# Editing a nanobody against a fungal glutathione peroxidase

The starting design was a 125-residue nanobody (VHH) that sat against a largely helical surface of its target, holding on through its CDR2 and CDR3 loops. The target was a glutathione peroxidase from Agaricomycetes, possibly a single domain of that protein.

Target sequence: MAAKDLVESAIQENKVTVFSKSFCPYCKAAKSLFATNFPDVKLTVYELDQRDDGGDIQSYLAEKTGQRTVPNIFINQKHIGGNDSVQALHKKGELATLVA

Starting nanobody: QVQLQESGGGLVQPGGSLRLSCAASGLTSDDYIIGWFRQAPGKEREFVAMIDLLWDIIDYADSVKGRFTISRDNGKNTVYLQMDSLKPEDTAVYYCAAMRKDEYDYLDEDKYDSWGQGTQVTVSS

Residues are numbered sequentially along each chain, not by an antibody scheme. All structures and effects on binding described here were computed, not measured.

In CDR2, the binder's Asp52 hydrogen-bonded to the target's Tyr26, while Ile57 and Asp59 lay against the target's Pro25. Trp55 reached the target's Asp84 and Gln87. In CDR3, Lys101 formed a salt bridge with Asp84, Tyr104 touched the target's Tyr26, Thr69 and Val70, and Tyr106 rested on Pro25 and Tyr26.

Each mutant was made from, and compared with, the baseline: the best design up to that point.

## Mutant 1: D52W

The binder's Asp52 leaned on the target's Tyr26 and hydrogen-bonded to it, but also lay near the similarly charged Asp84. With tryptophan in its place, the mutant was predicted to bind far worse. No reliable complex emerged. Any relief from charge repulsion was probably outweighed by the lost hydrogen bond or the added bulk.

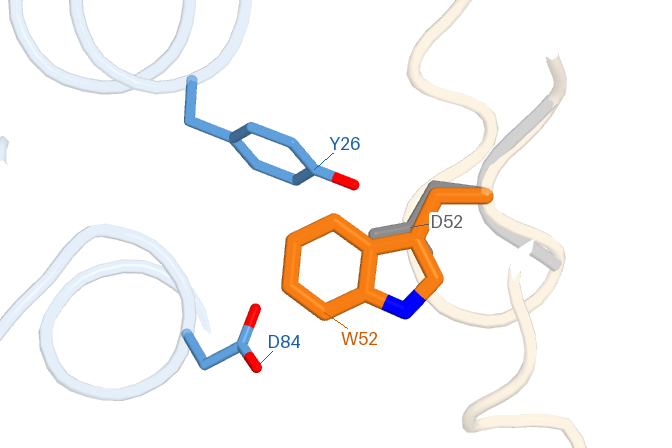
D52W laid onto the baseline pose near Tyr26 and Asp84, with the old side chain gray, the new one orange and target residues blue. Dashes in these pictures mark polar contacts in a single prediction; the discussion ignores those that don't recur across predictions.

## Mutant 2: D52Y

The same aspartate, partner to the target's Tyr26, became tyrosine. Predicted binding was again far worse, and the nanobody could not be placed with confidence. Tyrosine can hydrogen-bond, but its hydroxyl sits beyond a rigid ring and probably could not stand in for a short carboxylate.

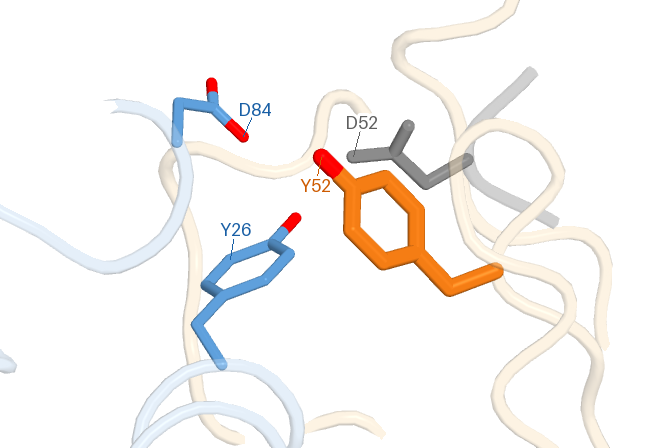
D52Y with the target's Tyr26 and Asp84.

## Mutant 3: I57V

Ile57 in CDR2 touched the target's Pro25, Tyr26 and Ala29. Trimming it by one methyl group gave a mutant that was predicted to bind better, and this became the baseline. Val57 kept Pro25 and Tyr26 but let go of Ala29, while the binder's Trp55 gained contact with the target's Ala88 and Lys91. The smaller side chain may have let the loop settle more closely against the neighboring helix.

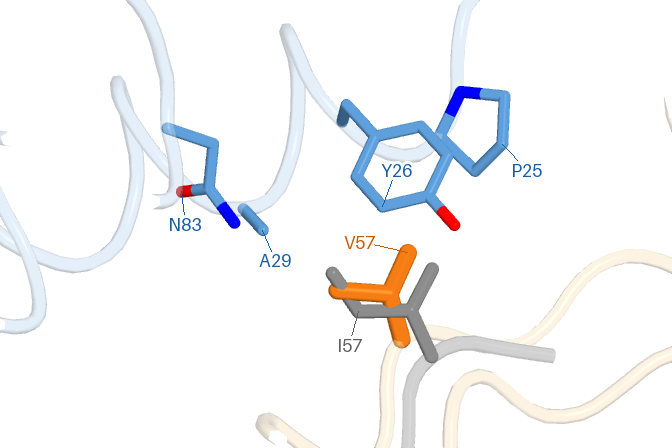
I57V beside the target's Pro25, Tyr26, Ala29 and Asn83.

## Mutant 4: V57F

Phenylalanine replaced Val57, which lay against the target's Pro25 and Tyr26. This mutant was predicted to bind far worse and had no dependable binding geometry. Although an aromatic ring can stack well on proline or tyrosine, there was probably too little room for one here.

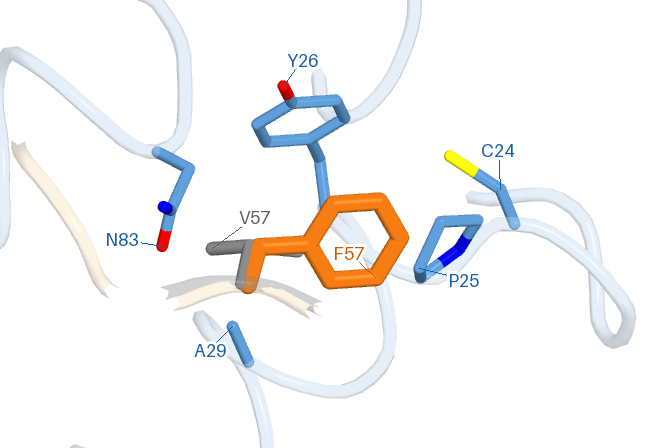
V57F overlaid on the baseline pose, near the target's Cys24, Pro25, Tyr26, Ala29 and Asn83.

## Mutant 5: K101V

Lys101 in CDR3 ran alongside the target's Tyr26 and paired its charge with Asp84. Changing it to valine made predicted binding worse. Val101 only grazed Tyr26 and could form no salt bridge.

Other binder residues shifted too. Trp55 met Tyr26 but lost its Ala88 contact and its hydrogen bond to Asp84, Asp52 was no longer close to Asp84, and Glu103 hydrogen-bonded to the target's Asn83. These changes apparently did not make up for the missing charge pair.

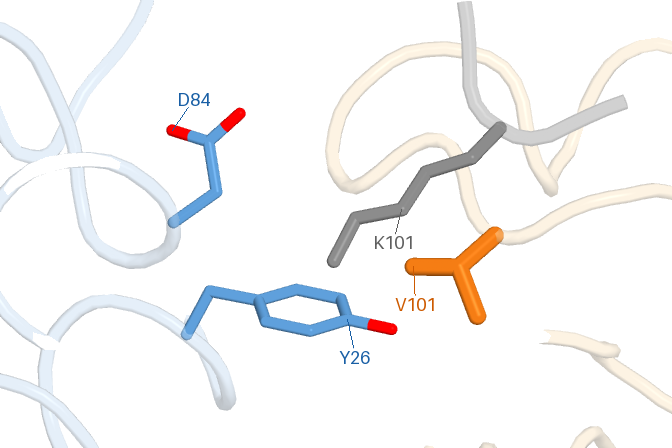
K101V with the target's Tyr26 and Asp84.

## Mutant 6: W55T

The binder's Trp55 hydrogen-bonded to the target's Asp84 and spread across that residue, Gln87, Ala88 and Lys91. With threonine there, the nanobody was predicted to bind far worse, and its position became uncertain. A small hydroxyl-bearing side chain presumably could not replace an indole, which supplies both a broad face and a hydrogen-bond donor.

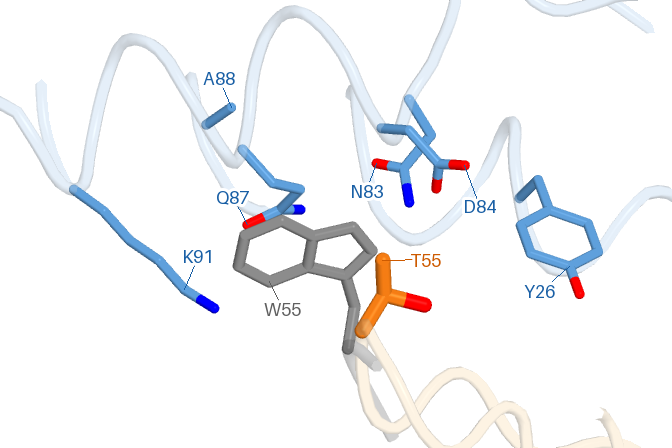
W55T among the target's Tyr26, Asn83, Asp84, Gln87, Ala88 and Lys91.

## Mutant 7: R100D and K101R

Two CDR3 residues changed together: Arg100, which had no consistent contact with the target, and Lys101, which touched the target's Tyr26 and bridged to Asp84. The double mutant was predicted to bind better and became the baseline.

Arg101 kept the salt bridge but not the Tyr26 contact, and Asp100 made no lasting contact. The binder's Asp52 no longer sat close to Asp84, although its framework Lys65 now approached the target's Lys28, another positive charge. Arginine's broad charged group may have suited Asp84, or Asp100 may have influenced the loop's shape. Neither edit was tested alone, so the credit could not be assigned.

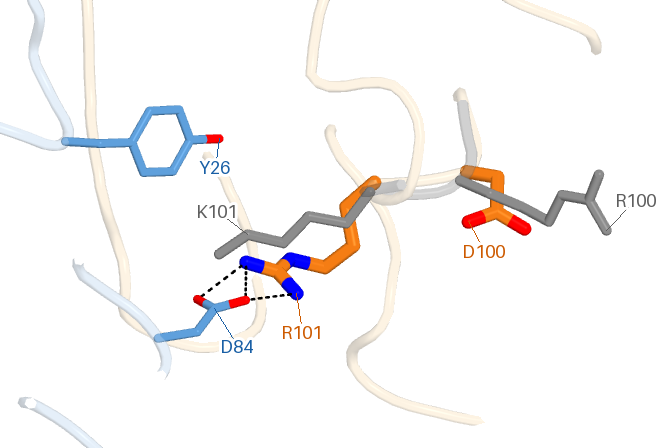
R100D and K101R with the target's Tyr26 and Asp84.

## Mutant 8: V57I and R101Y

Val57, next to the target's Pro25 and Tyr26, returned to isoleucine, and Arg101, the partner of Asp84, became tyrosine. The pair was predicted to bind far worse, with no trustworthy arrangement of the two proteins. Crowding at position 57 and the loss of positive charge at 101 could both have contributed.

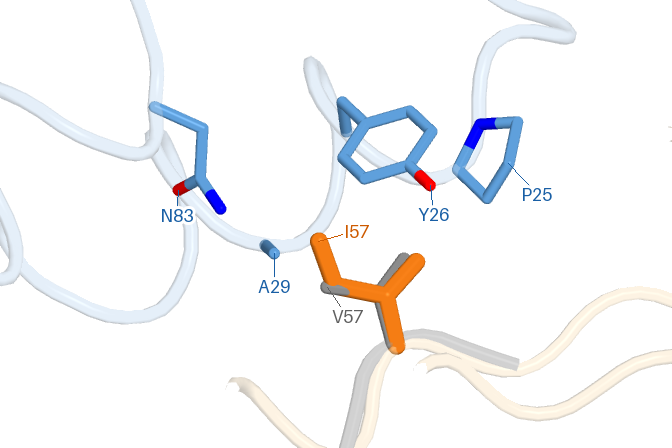
The V57I edit laid onto the baseline pose, by the target's Pro25, Tyr26, Ala29 and Asn83.

## Mutant 9: I58D and R101Y

Ile58 in CDR2, which only brushed the target's Pro25, became aspartate, while tyrosine again replaced the Arg101 that paired with Asp84. Far worse binding was predicted, and no convincing complex formed. The missing salt bridge was a plausible cause, though the new charge at 58 might also have disturbed CDR2.

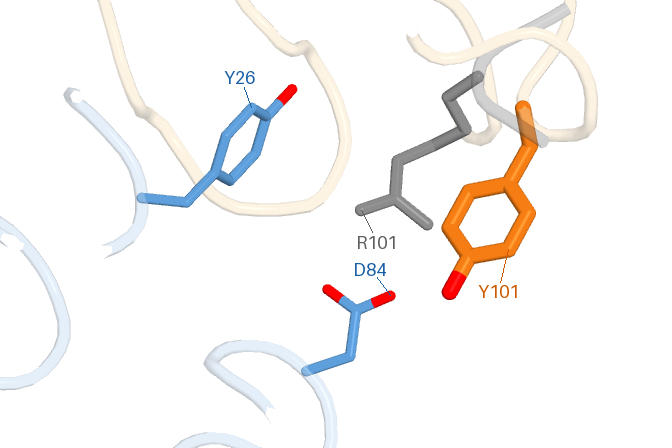
The R101Y edit overlaid on the baseline pose, near the target's Tyr26 and Asp84.

## Mutant 10: R101P and E103Y

Proline replaced Arg101, the binder's ionic link to the target's Asp84, and tyrosine replaced Glu103, which had no regular partner on the target. The mutant was predicted to bind far worse and could not be positioned reliably. Proline removes the charge and restricts the backbone, either of which might have hurt CDR3. The tyrosine's share remained unknown.

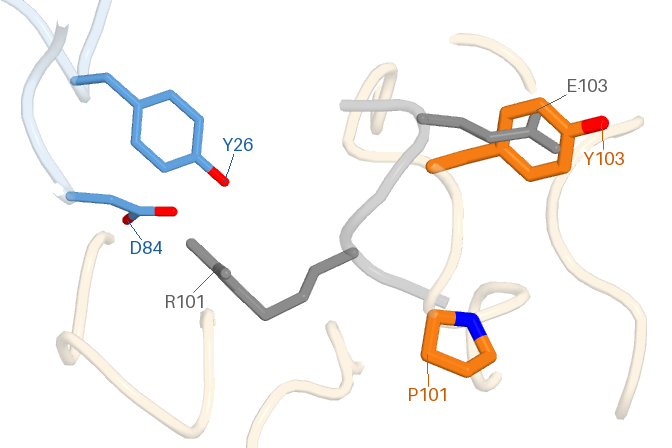
R101P and E103Y laid onto the baseline pose, with the target's Tyr26 and Asp84.

## Mutant 11: V57W and I58L

Val57, resting on the target's Pro25 and Tyr26, became tryptophan, and Ile58, at the fringe of Pro25, became leucine. Together they gave far worse predicted binding and left the complex undefined. Given the result with phenylalanine, bulk at 57 was the likelier problem, but the leucine could not be cleared.

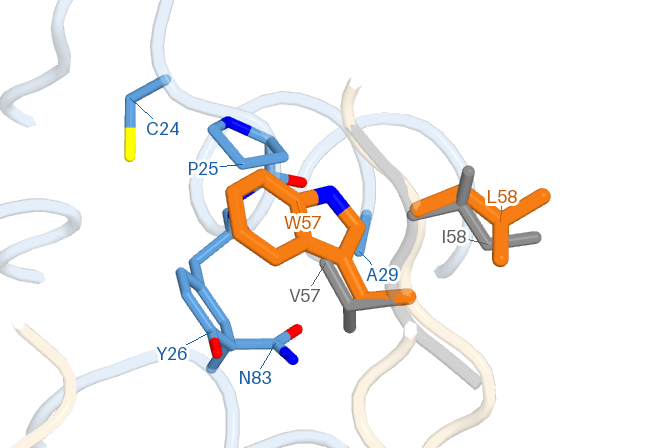
V57W and I58L overlaid on the baseline pose, near the target's Cys24, Pro25, Tyr26, Ala29 and Asn83.

## Mutant 12: I33V

Ile33 in CDR1 made only glancing contact with the target's Tyr26. The valine mutant was predicted to bind about as well as the baseline, and the edit was not kept. Val33 touched Tyr26 just as lightly, suggesting that the deleted methyl group had contributed little.

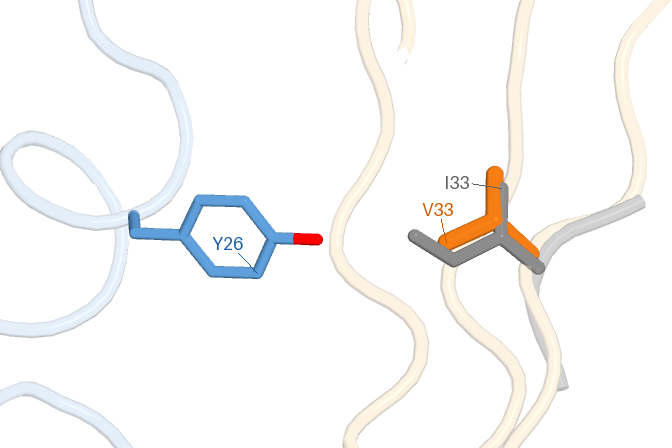
I33V beside the target's Tyr26.

## Mutant 13: V57I and I58T

Isoleucine replaced Val57, which contacted the target's Pro25 and Tyr26, and threonine replaced Ile58, which skimmed Pro25. This mutant was predicted to bind worse. Ile57 regained the target's Ala29, and Thr58 remained marginal, but the binder's Trp55 lost its close fit against Asp84, Ala88 and Lys91. That loss, largely a reversal of mutant 3, probably explained the decline.

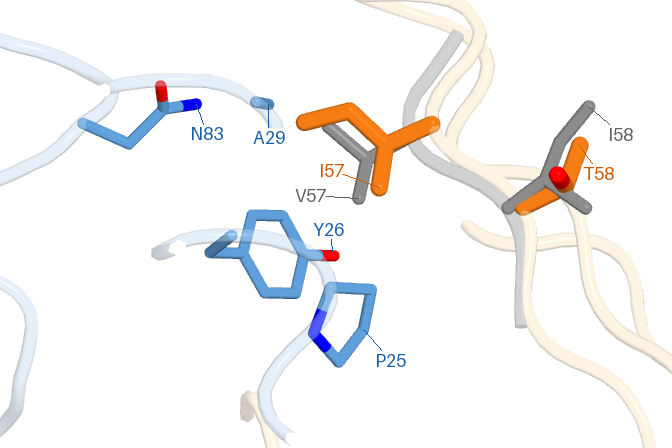
V57I and I58T with the target's Pro25, Tyr26, Ala29 and Asn83.

## Mutant 14: V57I

Here Val57, against the target's Pro25 and Tyr26, changed to isoleucine on its own. Predicted binding was far worse. Ile57 again reached Ala29, and the binder's Trp55 again lost its fit against Asp84, Ala88 and Lys91. One methyl group thus seemed enough to unseat a nearby residue. The contacts did not explain why the penalty was milder when Thr58 was present.

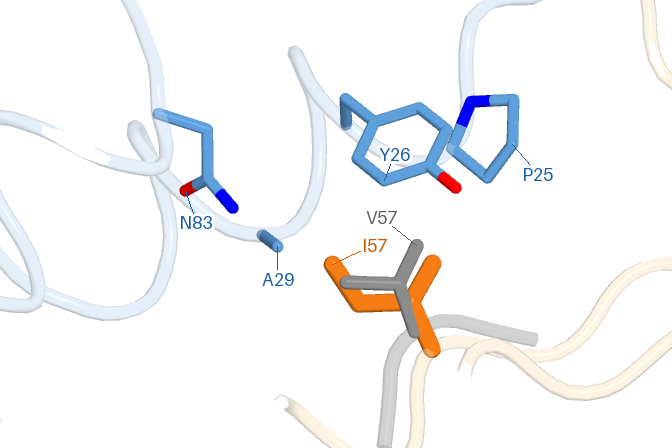
V57I alone, next to the target's Pro25, Tyr26, Ala29 and Asn83.

## Mutant 15: Y106E

Tyr106 in CDR3 covered part of the target's Pro25 and Tyr26. With glutamate instead, the nanobody was predicted to bind worse. Glu106 made only faint contact with the target's Phe23, while the binder's Val57 picked up Ala29. A flexible, charged side chain was probably a poor substitute for an aromatic face against these two rings.

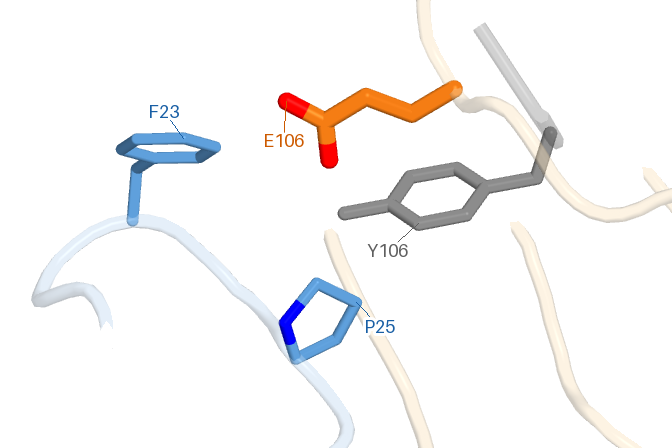
Y106E near the target's Phe23 and Pro25, with the baseline nanobody laid onto the mutant's pose.

## Mutant 16: D52N

Asp52, still touching and hydrogen-bonding to the target's Tyr26, became its neutral counterpart, asparagine. The mutant was predicted to bind far worse, with no well-defined complex. Because the two side chains are nearly the same size, bulk could not explain every loss at this position. The carboxylate itself probably mattered, perhaps as a strong hydrogen-bond acceptor.

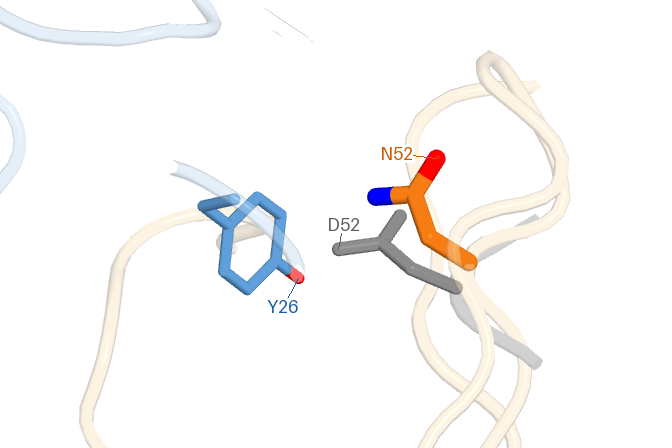
D52N with the target's Tyr26.

## Mutant 17: V57G

Glycine removed the Val57 side chain that met the target's Pro25 and Tyr26. The prediction was for far worse binding, and the nanobody's placement was unreliable. Glycine probably left a gap and loosened the loop. Since larger residues had also fared badly, this position appeared to need a close match in size.

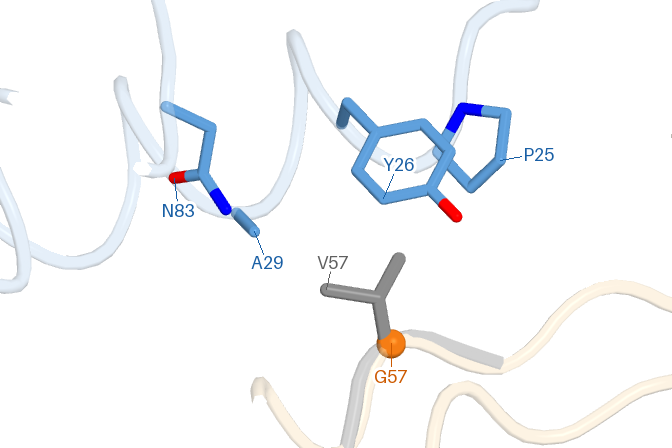
V57G laid onto the baseline pose, by the target's Pro25, Tyr26, Ala29 and Asn83.

## Mutant 18: D52Y

Tyrosine again replaced Asp52, the hydrogen-bond partner of the target's Tyr26, now in a nanobody carrying I57V, R100D and K101R. It too was predicted to bind far worse and yielded no credible complex. The intervening edits had apparently not reduced the need for the carboxylate.

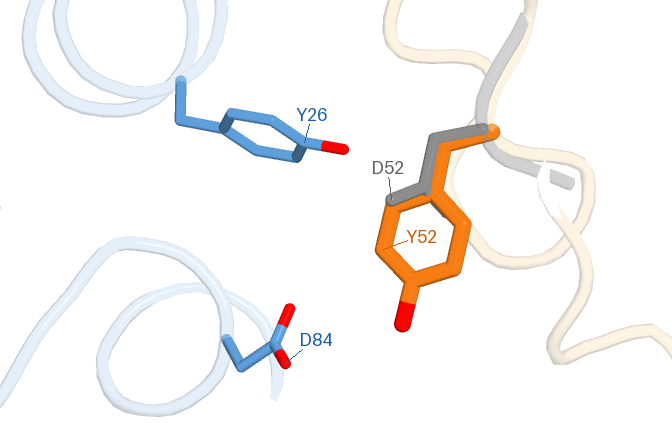
D52Y overlaid on the baseline pose, near the target's Tyr26 and Asp84.

## Mutant 19: Y104R

In the baseline, Tyr104 of CDR3 lay against the target's Tyr26. The arginine mutant was predicted to bind better and became the new baseline. Arg104 gave up that ring contact and formed a salt bridge with the target's Asp84, alongside Arg101. Additional positive charge at this acidic site was probably worth more than the aromatic contact it replaced.

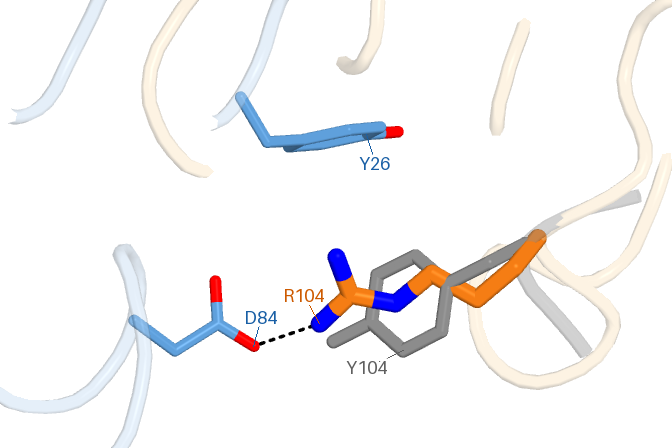
Y104R with the target's Tyr26 and Asp84.

## The final design

Mutant 19 was the best overall, carrying I57V, R100D, K101R and Y104R. It was predicted to bind far better than the starting nanobody, and its interface was modelled with confidence.

Final nanobody: QVQLQESGGGLVQPGGSLRLSCAASGLTSDDYIIGWFRQAPGKEREFVAMIDLLWDVIDYADSVKGRFTISRDNGKNTVYLQMDSLKPEDTAVYYCAAMDRDERDYLDEDKYDSWGQGTQVTVSS

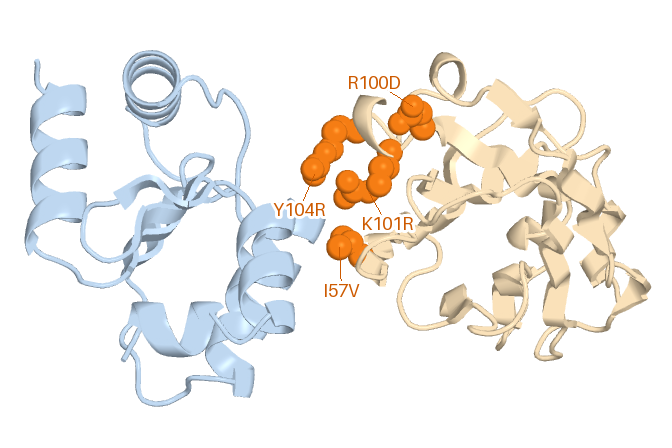
The whole final complex, with the target pale blue, the binder pale orange and the side chains that differ from the start as orange spheres.

## What this target wants from a binder

The predictions favored a close fit around the target's Pro25 and Tyr26. Binder position 52 needed aspartate to hydrogen-bond to Tyr26, and position 57 did best with valine, a small branched hydrophobic residue. Tyrosine at 106 was preferred to glutamate against Pro25. The binder's Met50 and Asp59 also touched this patch in the final design, but were never varied.

Around the target's Asp84, the predictions favored long, positively charged side chains at binder positions 101 and 104, both arginine in the end. They also favored tryptophan at 55, hydrogen-bonding to Asp84 and lying across Gln87, Ala88 and Lys91.

The changes to avoid, on this computed evidence, were replacing Asp52 even with asparagine, enlarging or removing the Val57 side chain, shrinking Trp55, removing the charge at 101 and putting an acid at 106.